User: The target is the regulatory protein RecX from Serratia proteamaculans.

Target sequence: MNDLLSRAMRLLSQRDHSEAELRRKLAAQPFMAKARFGTKTPSSSAPLPEEPVDPAVIEQVIAYCYQHNWLDDQRFARSYIGSRSRKGYGAQRIRSELMQKGVDKELTQAALADCEIDWCEQAKQVAQRKFGDQLPTDWKEKAKVQRYLLYRGFFQEEIQSIYRDFAQ

Starting nanobody, numbered sequentially: QLQLVESGGGLVQAGGSLRLSCTASGSYKRAGWFRQGPGKEREFVAYIYASNGDTYYADSVKGRFTISRDNAKNTLYLQMNSLKSEDTAVYYCAAIGLSSGRRMVWGKGTRVTVSS

A model of the two together, with the target as the first chain:
Amino acid sequence: MNDLLSRAMRLLSQRDHSEAELRRKLAAQPFMAKARFGTKTPSSSAPLPEEPVDPAVIEQVIAYCYQHNWLDDQRFARSYIGSRSRKGYGAQRIRSELMQKGVDKELTQAALADCEIDWCEQAKQVAQRKFGDQLPTDWKEKAKVQRYLLYRGFFQEEIQSIYRDFAQ
Amino acid sequence: QLQLVESGGGLVQAGGSLRLSCTASGSYKRAGWFRQGPGKEREFVAYIYASNGDTYYADSVKGRFTISRDNAKNTLYLQMNSLKSEDTAVYYCAAIGLSSGRRMVWGKGTRVTVSS
């Protein structure tokens, strides 16, 4: 109990986590314990932890974190959206990442709907940072821009919007 | 908004039994009980998951307490048997909601006093 709680507190002091992300890290505690010697070259992955964390202890730690408001998936989602958008990612990718981190579909959708990010403007700024302030007009270069922005997780409508200032 | 209302607290002699109830106004992912004894921090007692009925208990209550639910009434129960003086506490129902942020929602609490 106390060791696992101390680990949860250390993780949460570094940054916010979703409940699912914290659960995964607490269940994987044996790797962190073995890493105290540094990574052994020959057995870094071979001897999986034999000492599984008791699920009941994980539930108690999670409950303690909620009691103190150290876990809040809505708060996590809002912070995550802000951080990832500043790194140039679009809403489609951020939605996928939040769901992978265990934030449920309804909360993810609400957090994205509630954010004050202009995704069309974000797509333009991300394209300009990668390809220059003057976006290309020829077919081949526009295709590169589109592929890059799709990879960053922008929707097609947002990508098309970056060219409105160039349309006749 | 999810609301929780506890009932069933009272005075009981050591070795006795008591059943707490908690009625929820909406759906939740999981719900359970915490308690706060005199001069102590609030501590986990038991959880039940709405989806599959899985239950989890604090070591101090295993074998003596049973959490269950009645889906038709949207009501959570804590059956407390073989009560000890150290079980004296205010018991709080708590739940994690499905939709609005996974924030823990708390009831007002019901007092249980175990006399020796």

All structures and outcomes here are computed predictions, with nothing measured in a lab.

What does R30->H do to the binder?

Expert: It is predicted to impair binding, so the starting design remains the incumbent. R30 forms a salt bridge with target E19, despite the like charge of target R23 nearby. With histidine, which is shorter and mostly neutral, the binder cannot be placed reliably.

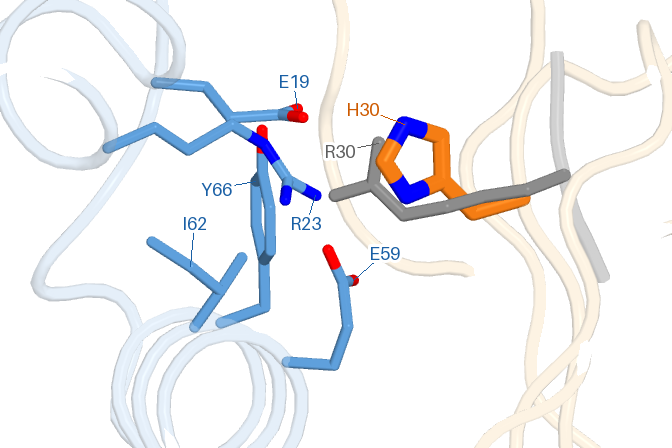
R30->H with target E19, R23, E59, I62 and Y66; the old side chain is gray, the new one orange and target residues blue. Only one of the repeated predictions is pictured each time, with dashes for its possible hydrogen bonds; the text counts only contacts that most of the models share.

User: And K29->N, next door?

Expert: Computed binding goes up, and this mutant becomes the incumbent. Neither lysine nor asparagine keeps a steady contact with the target, and binder R42 stops resting against target Q67. The contacts do not explain the gain.

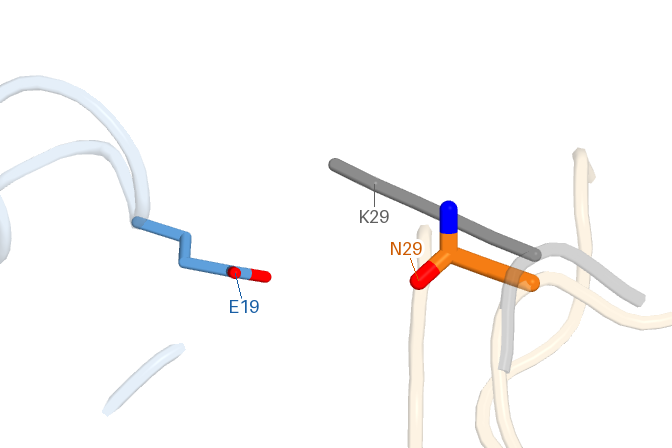
K29->N, shown with target E19.

User: What about I96->V?

Expert: The modelled interaction gets weaker, so I96 stays. Both side chains lie against target Y66, but the smaller valine may cover the ring less well. Binder E41 also loses its hydrogen bonds to target Y64 and H68, although new contacts form elsewhere.

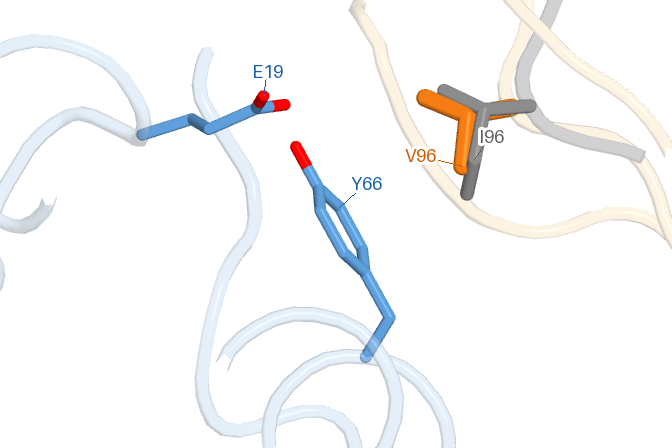
I96->V beside target E19 and Y66.

User: How does R102->W fare?

Expert: This mutant is predicted to bind slightly more tightly and takes over as incumbent. Arginine pairs with target E19 and leans on target Y66 and D73, whereas tryptophan lies against target D104 and L107. The pose shifts, bringing binder F44 against target A56 and E59. Covering the leucine with a broad ring may just outweigh the lost salt bridge.

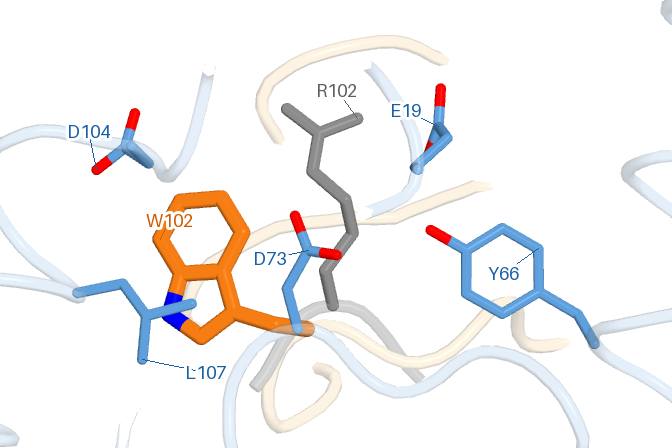
R102->W among target E19, Y66, D73, D104 and L107.

User: What happens with I96->F?

Expert: Computed binding goes down, and the mutation is dropped. Phenylalanine still meets target Y66, but the binder shifts and its F44 leaves target A56 and E59. The ring may need more room than isoleucine does.

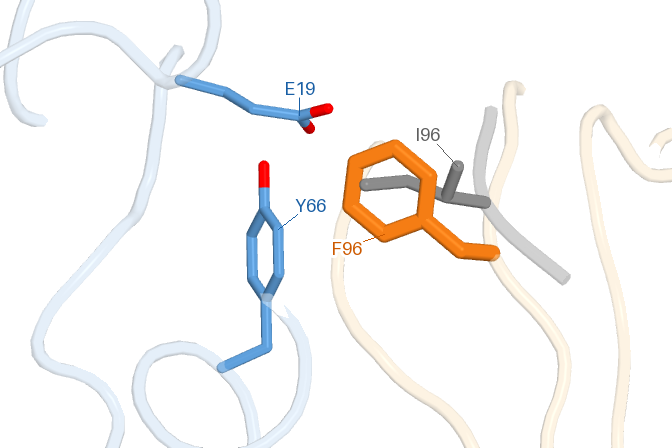
I96->F with target E19 and Y66.

User: And Y47->R?

Expert: It is probably a weaker binder in the predictions, so Y47 stays. Tyrosine rests against target E59. Arginine makes a salt bridge with that glutamate but also approaches target R23, and repulsion there may cancel the benefit.

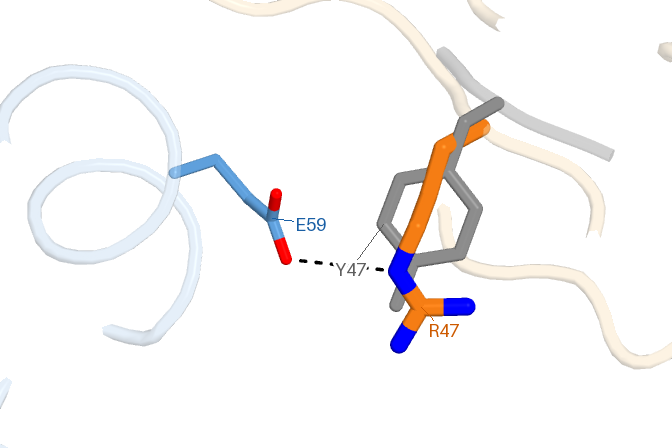
Y47->R next to target E59.

User: What does W102->N do?

Expert: It is predicted to impair binding, leaving the incumbent in place. Asparagine hydrogen-bonds to target D73 and still touches target L107, but gives up tryptophan's contact with target D104 as the pose shifts. A small polar group seems a poor substitute for the large ring.

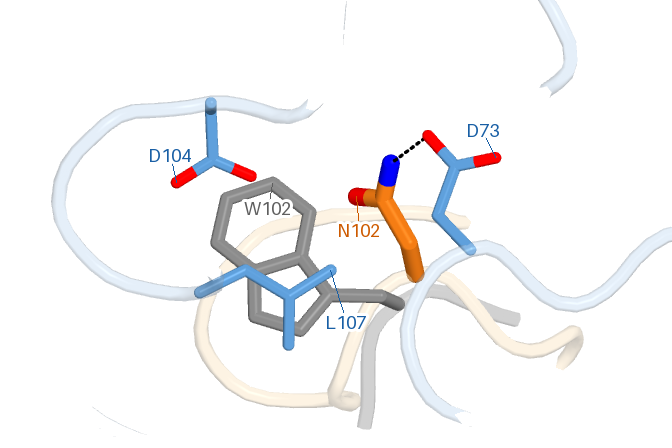
W102->N with target D73, D104 and L107.

User: How about L98->P?

Expert: The modelled interaction gets stronger, and P98 joins N29 and W102 in the incumbent. Neither leucine nor proline touches the target consistently. The pose shifts, however, and binder Y49 gains hydrogen bonds to target R23 and E59, while binder F44 loses its backbone hydrogen bond to target Q60. Proline restricts the backbone, so it may hold the loop in a shape that suits this arrangement.

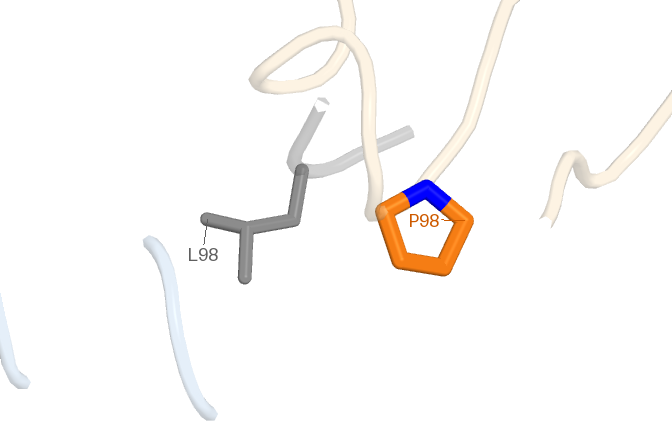
L98->P, with no target residue close enough to draw.

User: What comes of R30->K?

Expert: Computed binding is essentially unchanged, and the incumbent keeps R30. Lysine preserves both the salt bridge to target E19 and the proximity to target R23, suggesting that either long, positive side chain can serve.

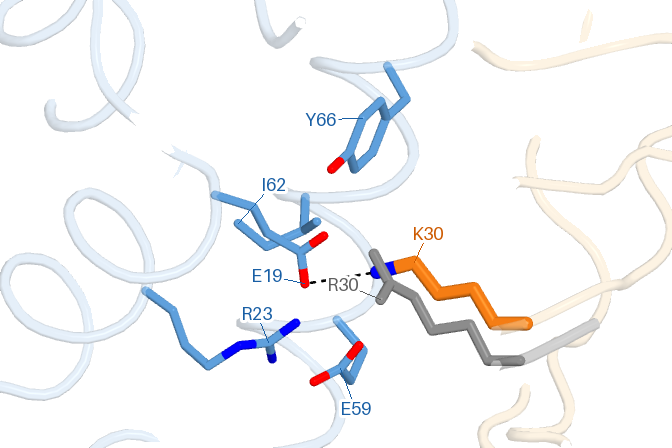
R30->K with target E19, R23, E59, I62 and Y66.

User: And R30->S?

Expert: This mutant is expected to be a far weaker binder and is set aside. Serine has neither the charge nor the reach that arginine uses to pair with target E19, and no dependable pose emerges.

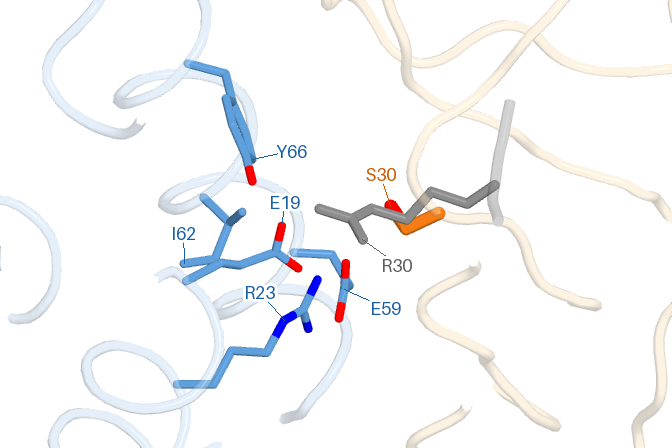
R30->S near target E19, R23, E59, I62 and Y66.

User: What about R30->Y?

Expert: Computed binding drops sharply, so R30 stays. The binder's placement becomes uncertain. Tyrosine is large but cannot form arginine's salt bridge with target E19, which suggests that size alone is not enough.

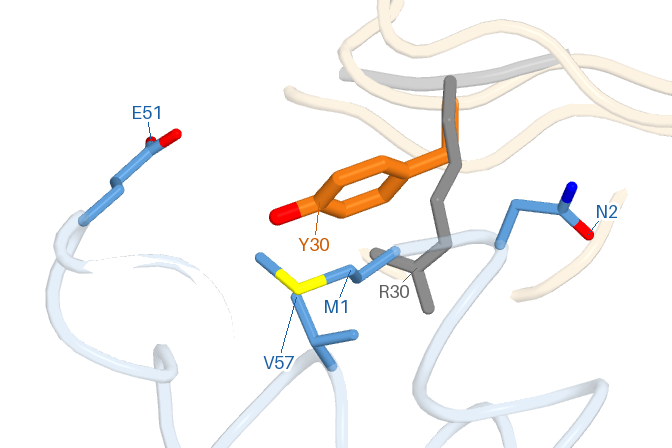
R30->Y, with the old binder laid onto the new pose, near target M1, N2, E51 and V57.

User: What does M104->Q do in the binder?

Expert: It is predicted to impair binding severely and is not kept. Methionine lies against target Y66, while the glutamine mutant has no trustworthy pose. The two side chains are similar in length, so the likely problem is a polar amide where the ring favors a nonpolar partner.

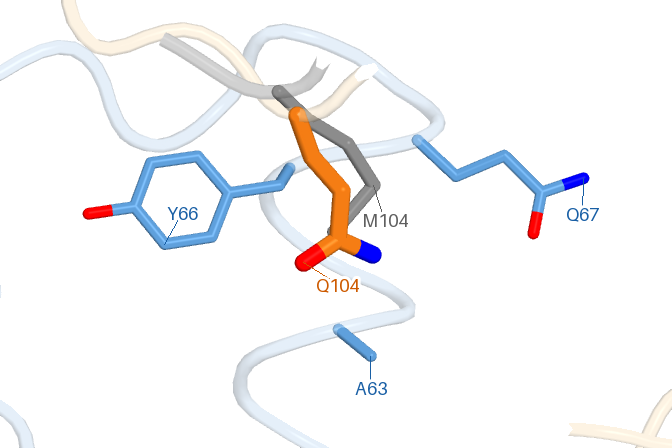
M104->Q beside target A63, Y66 and Q67.

User: How does R103->D turn out?

Expert: The modelled interaction gets much weaker, and the incumbent stands. R103 sits against target D72, forms a salt bridge with it and hydrogen-bonds to target Q74, though target R78 is close. With aspartate, the prediction settles on no clear arrangement. Reversing the charge plausibly turns attraction to that target aspartate into repulsion.

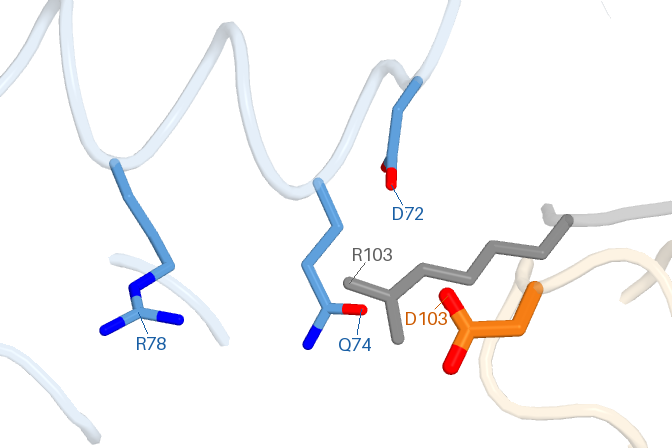
R103->D with target D72, Q74 and R78.

User: And I96->W?

Expert: The mutant is predicted to bind far more weakly, so I96 is retained. Isoleucine nestles against target Y66, but with tryptophan the binder finds no reliable position. Taken with valine and phenylalanine, this suggests a snug site that suits isoleucine's size and shape.

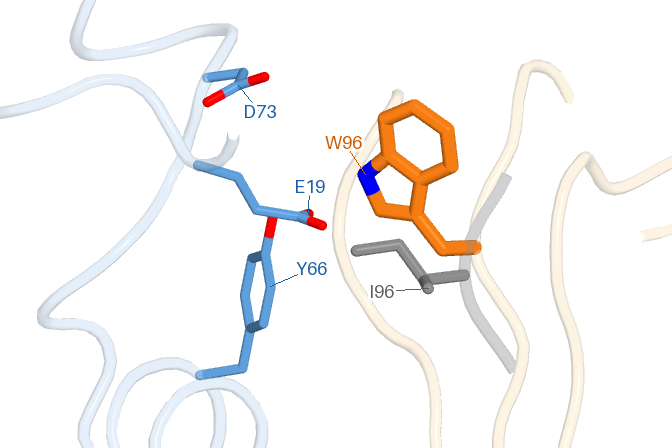
I96->W among target E19, Y66 and D73.

User: What does the reversal W102->R do now?

Expert: Computed binding goes down, and W102 stays. Arginine only grazes target Y66, in place of tryptophan's contacts with target D104 and L107. Binder S99 and S100 pick up hydrogen bonds to target D104, but binder R103 loses its hydrogen bond to target Q74. Tryptophan may therefore also help seat its neighbor.

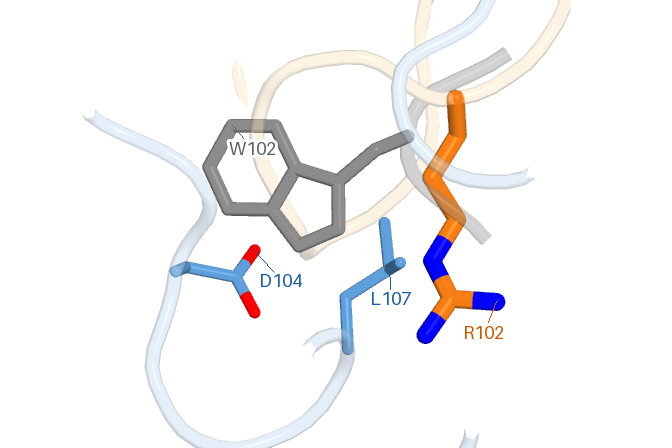
W102->R beside target D104 and L107.

User: What about R103->H?

Expert: It is expected to give a weaker binder, so the incumbent is unchanged. Histidine still touches target D72 and hydrogen-bonds to it, but lacks arginine's salt bridge and its bond to target Q74. The pose shifts, and binder Y49 loses its hydrogen bonds to target R23 and E59. The surviving contact may be why histidine costs less than aspartate.

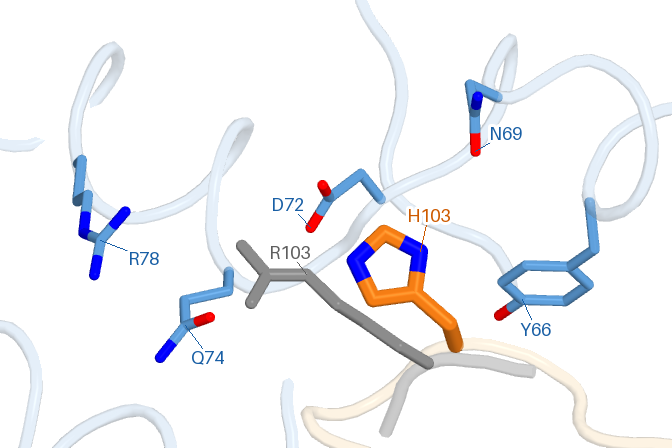
R103->H with target Y66, N69, D72, Q74 and R78.

User: How does R30->T fare?

Expert: The modelled interaction becomes far weaker, and the mutation is discarded. The salt bridge to target E19 is gone, and the binder adopts a different pose, with threonine against target A28 and F31. This fits the idea that a positive charge here anchors the binder's orientation.

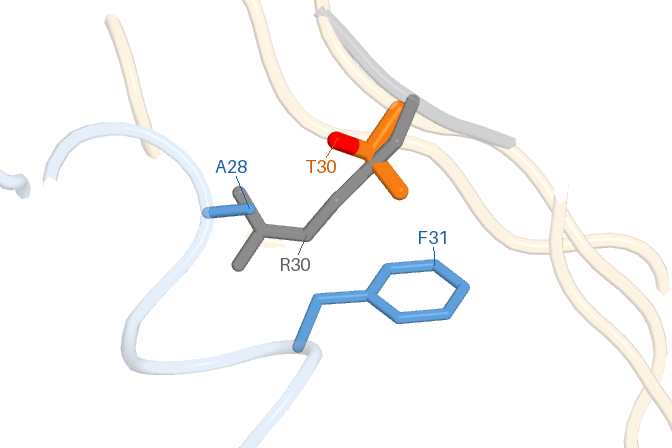
R30->T, with the old binder laid onto the new pose, beside target A28 and F31.

User: And W102->V?

Expert: This mutant is predicted to bind more weakly, so W102 remains. Valine keeps the contact with target L107 but not with target D104, and binder R103 no longer lies snugly against target D72. Being nonpolar is apparently insufficient without tryptophan's breadth.

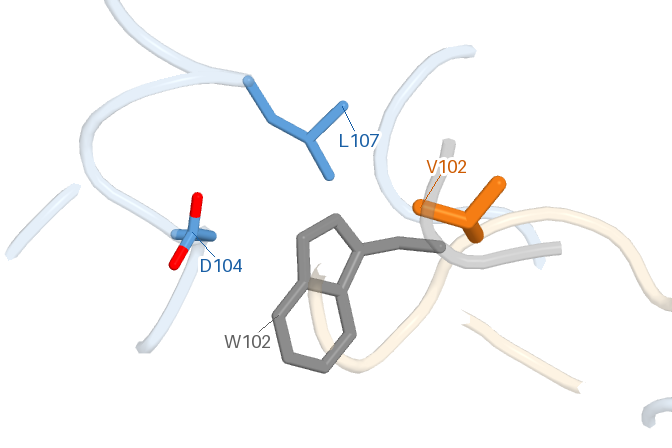
W102->V next to target D104 and L107.

User: Which design is best overall?

Expert: The incumbent carrying K29->N, R102->W and L98->P is predicted to bind far more tightly than the starting nanobody, with moderate confidence in its modelled interface.

Final sequence: QLQLVESGGGLVQAGGSLRLSCTASGSYNRAGWFRQGPGKEREFVAYIYASNGDTYYADSVKGRFTISRDNAKNTLYLQMNSLKSEDTAVYYCAAIGPSSGWRMVWGKGTRVTVSS

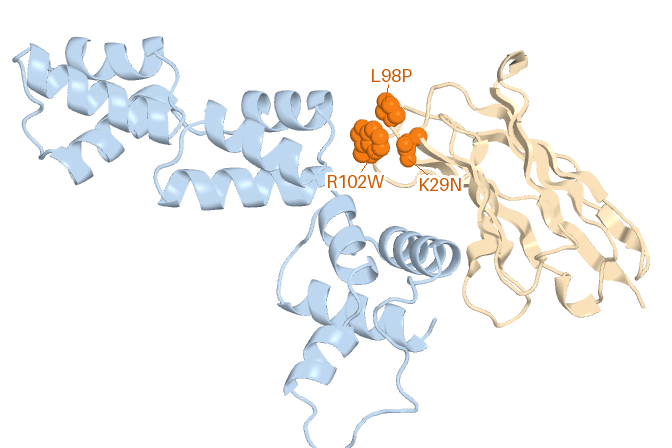
The whole final complex, with the target pale blue, the binder pale orange and the side chains that differ from the start as orange spheres.

User: What does this target want from a binder?

Expert: The predictions favor long, positive side chains facing the target's acidic residues: arginine or lysine at binder position 30 for target E19, and arginine at 103 for target D72. They also favor nonpolar cover for target Y66, supplied by binder I96 and M104, and a broad tryptophan at binder position 102 against target D104 and L107.

Binder N29 and P98 are preferred too, apparently through indirect effects. The binder's F34, F44, Y47, Y49, Y56 and W106 line the target helix from P55 to Q67, though among these only Y47 is probed by a mutation.

The predictions disfavor removing the positive charge at binder position 30 or 103, shrinking or enlarging I96, making M104 polar, or exchanging W102 for arginine, asparagine or valine. Arginine at binder position 47 is probably best avoided as well, since its new salt bridge comes with a like charge close by.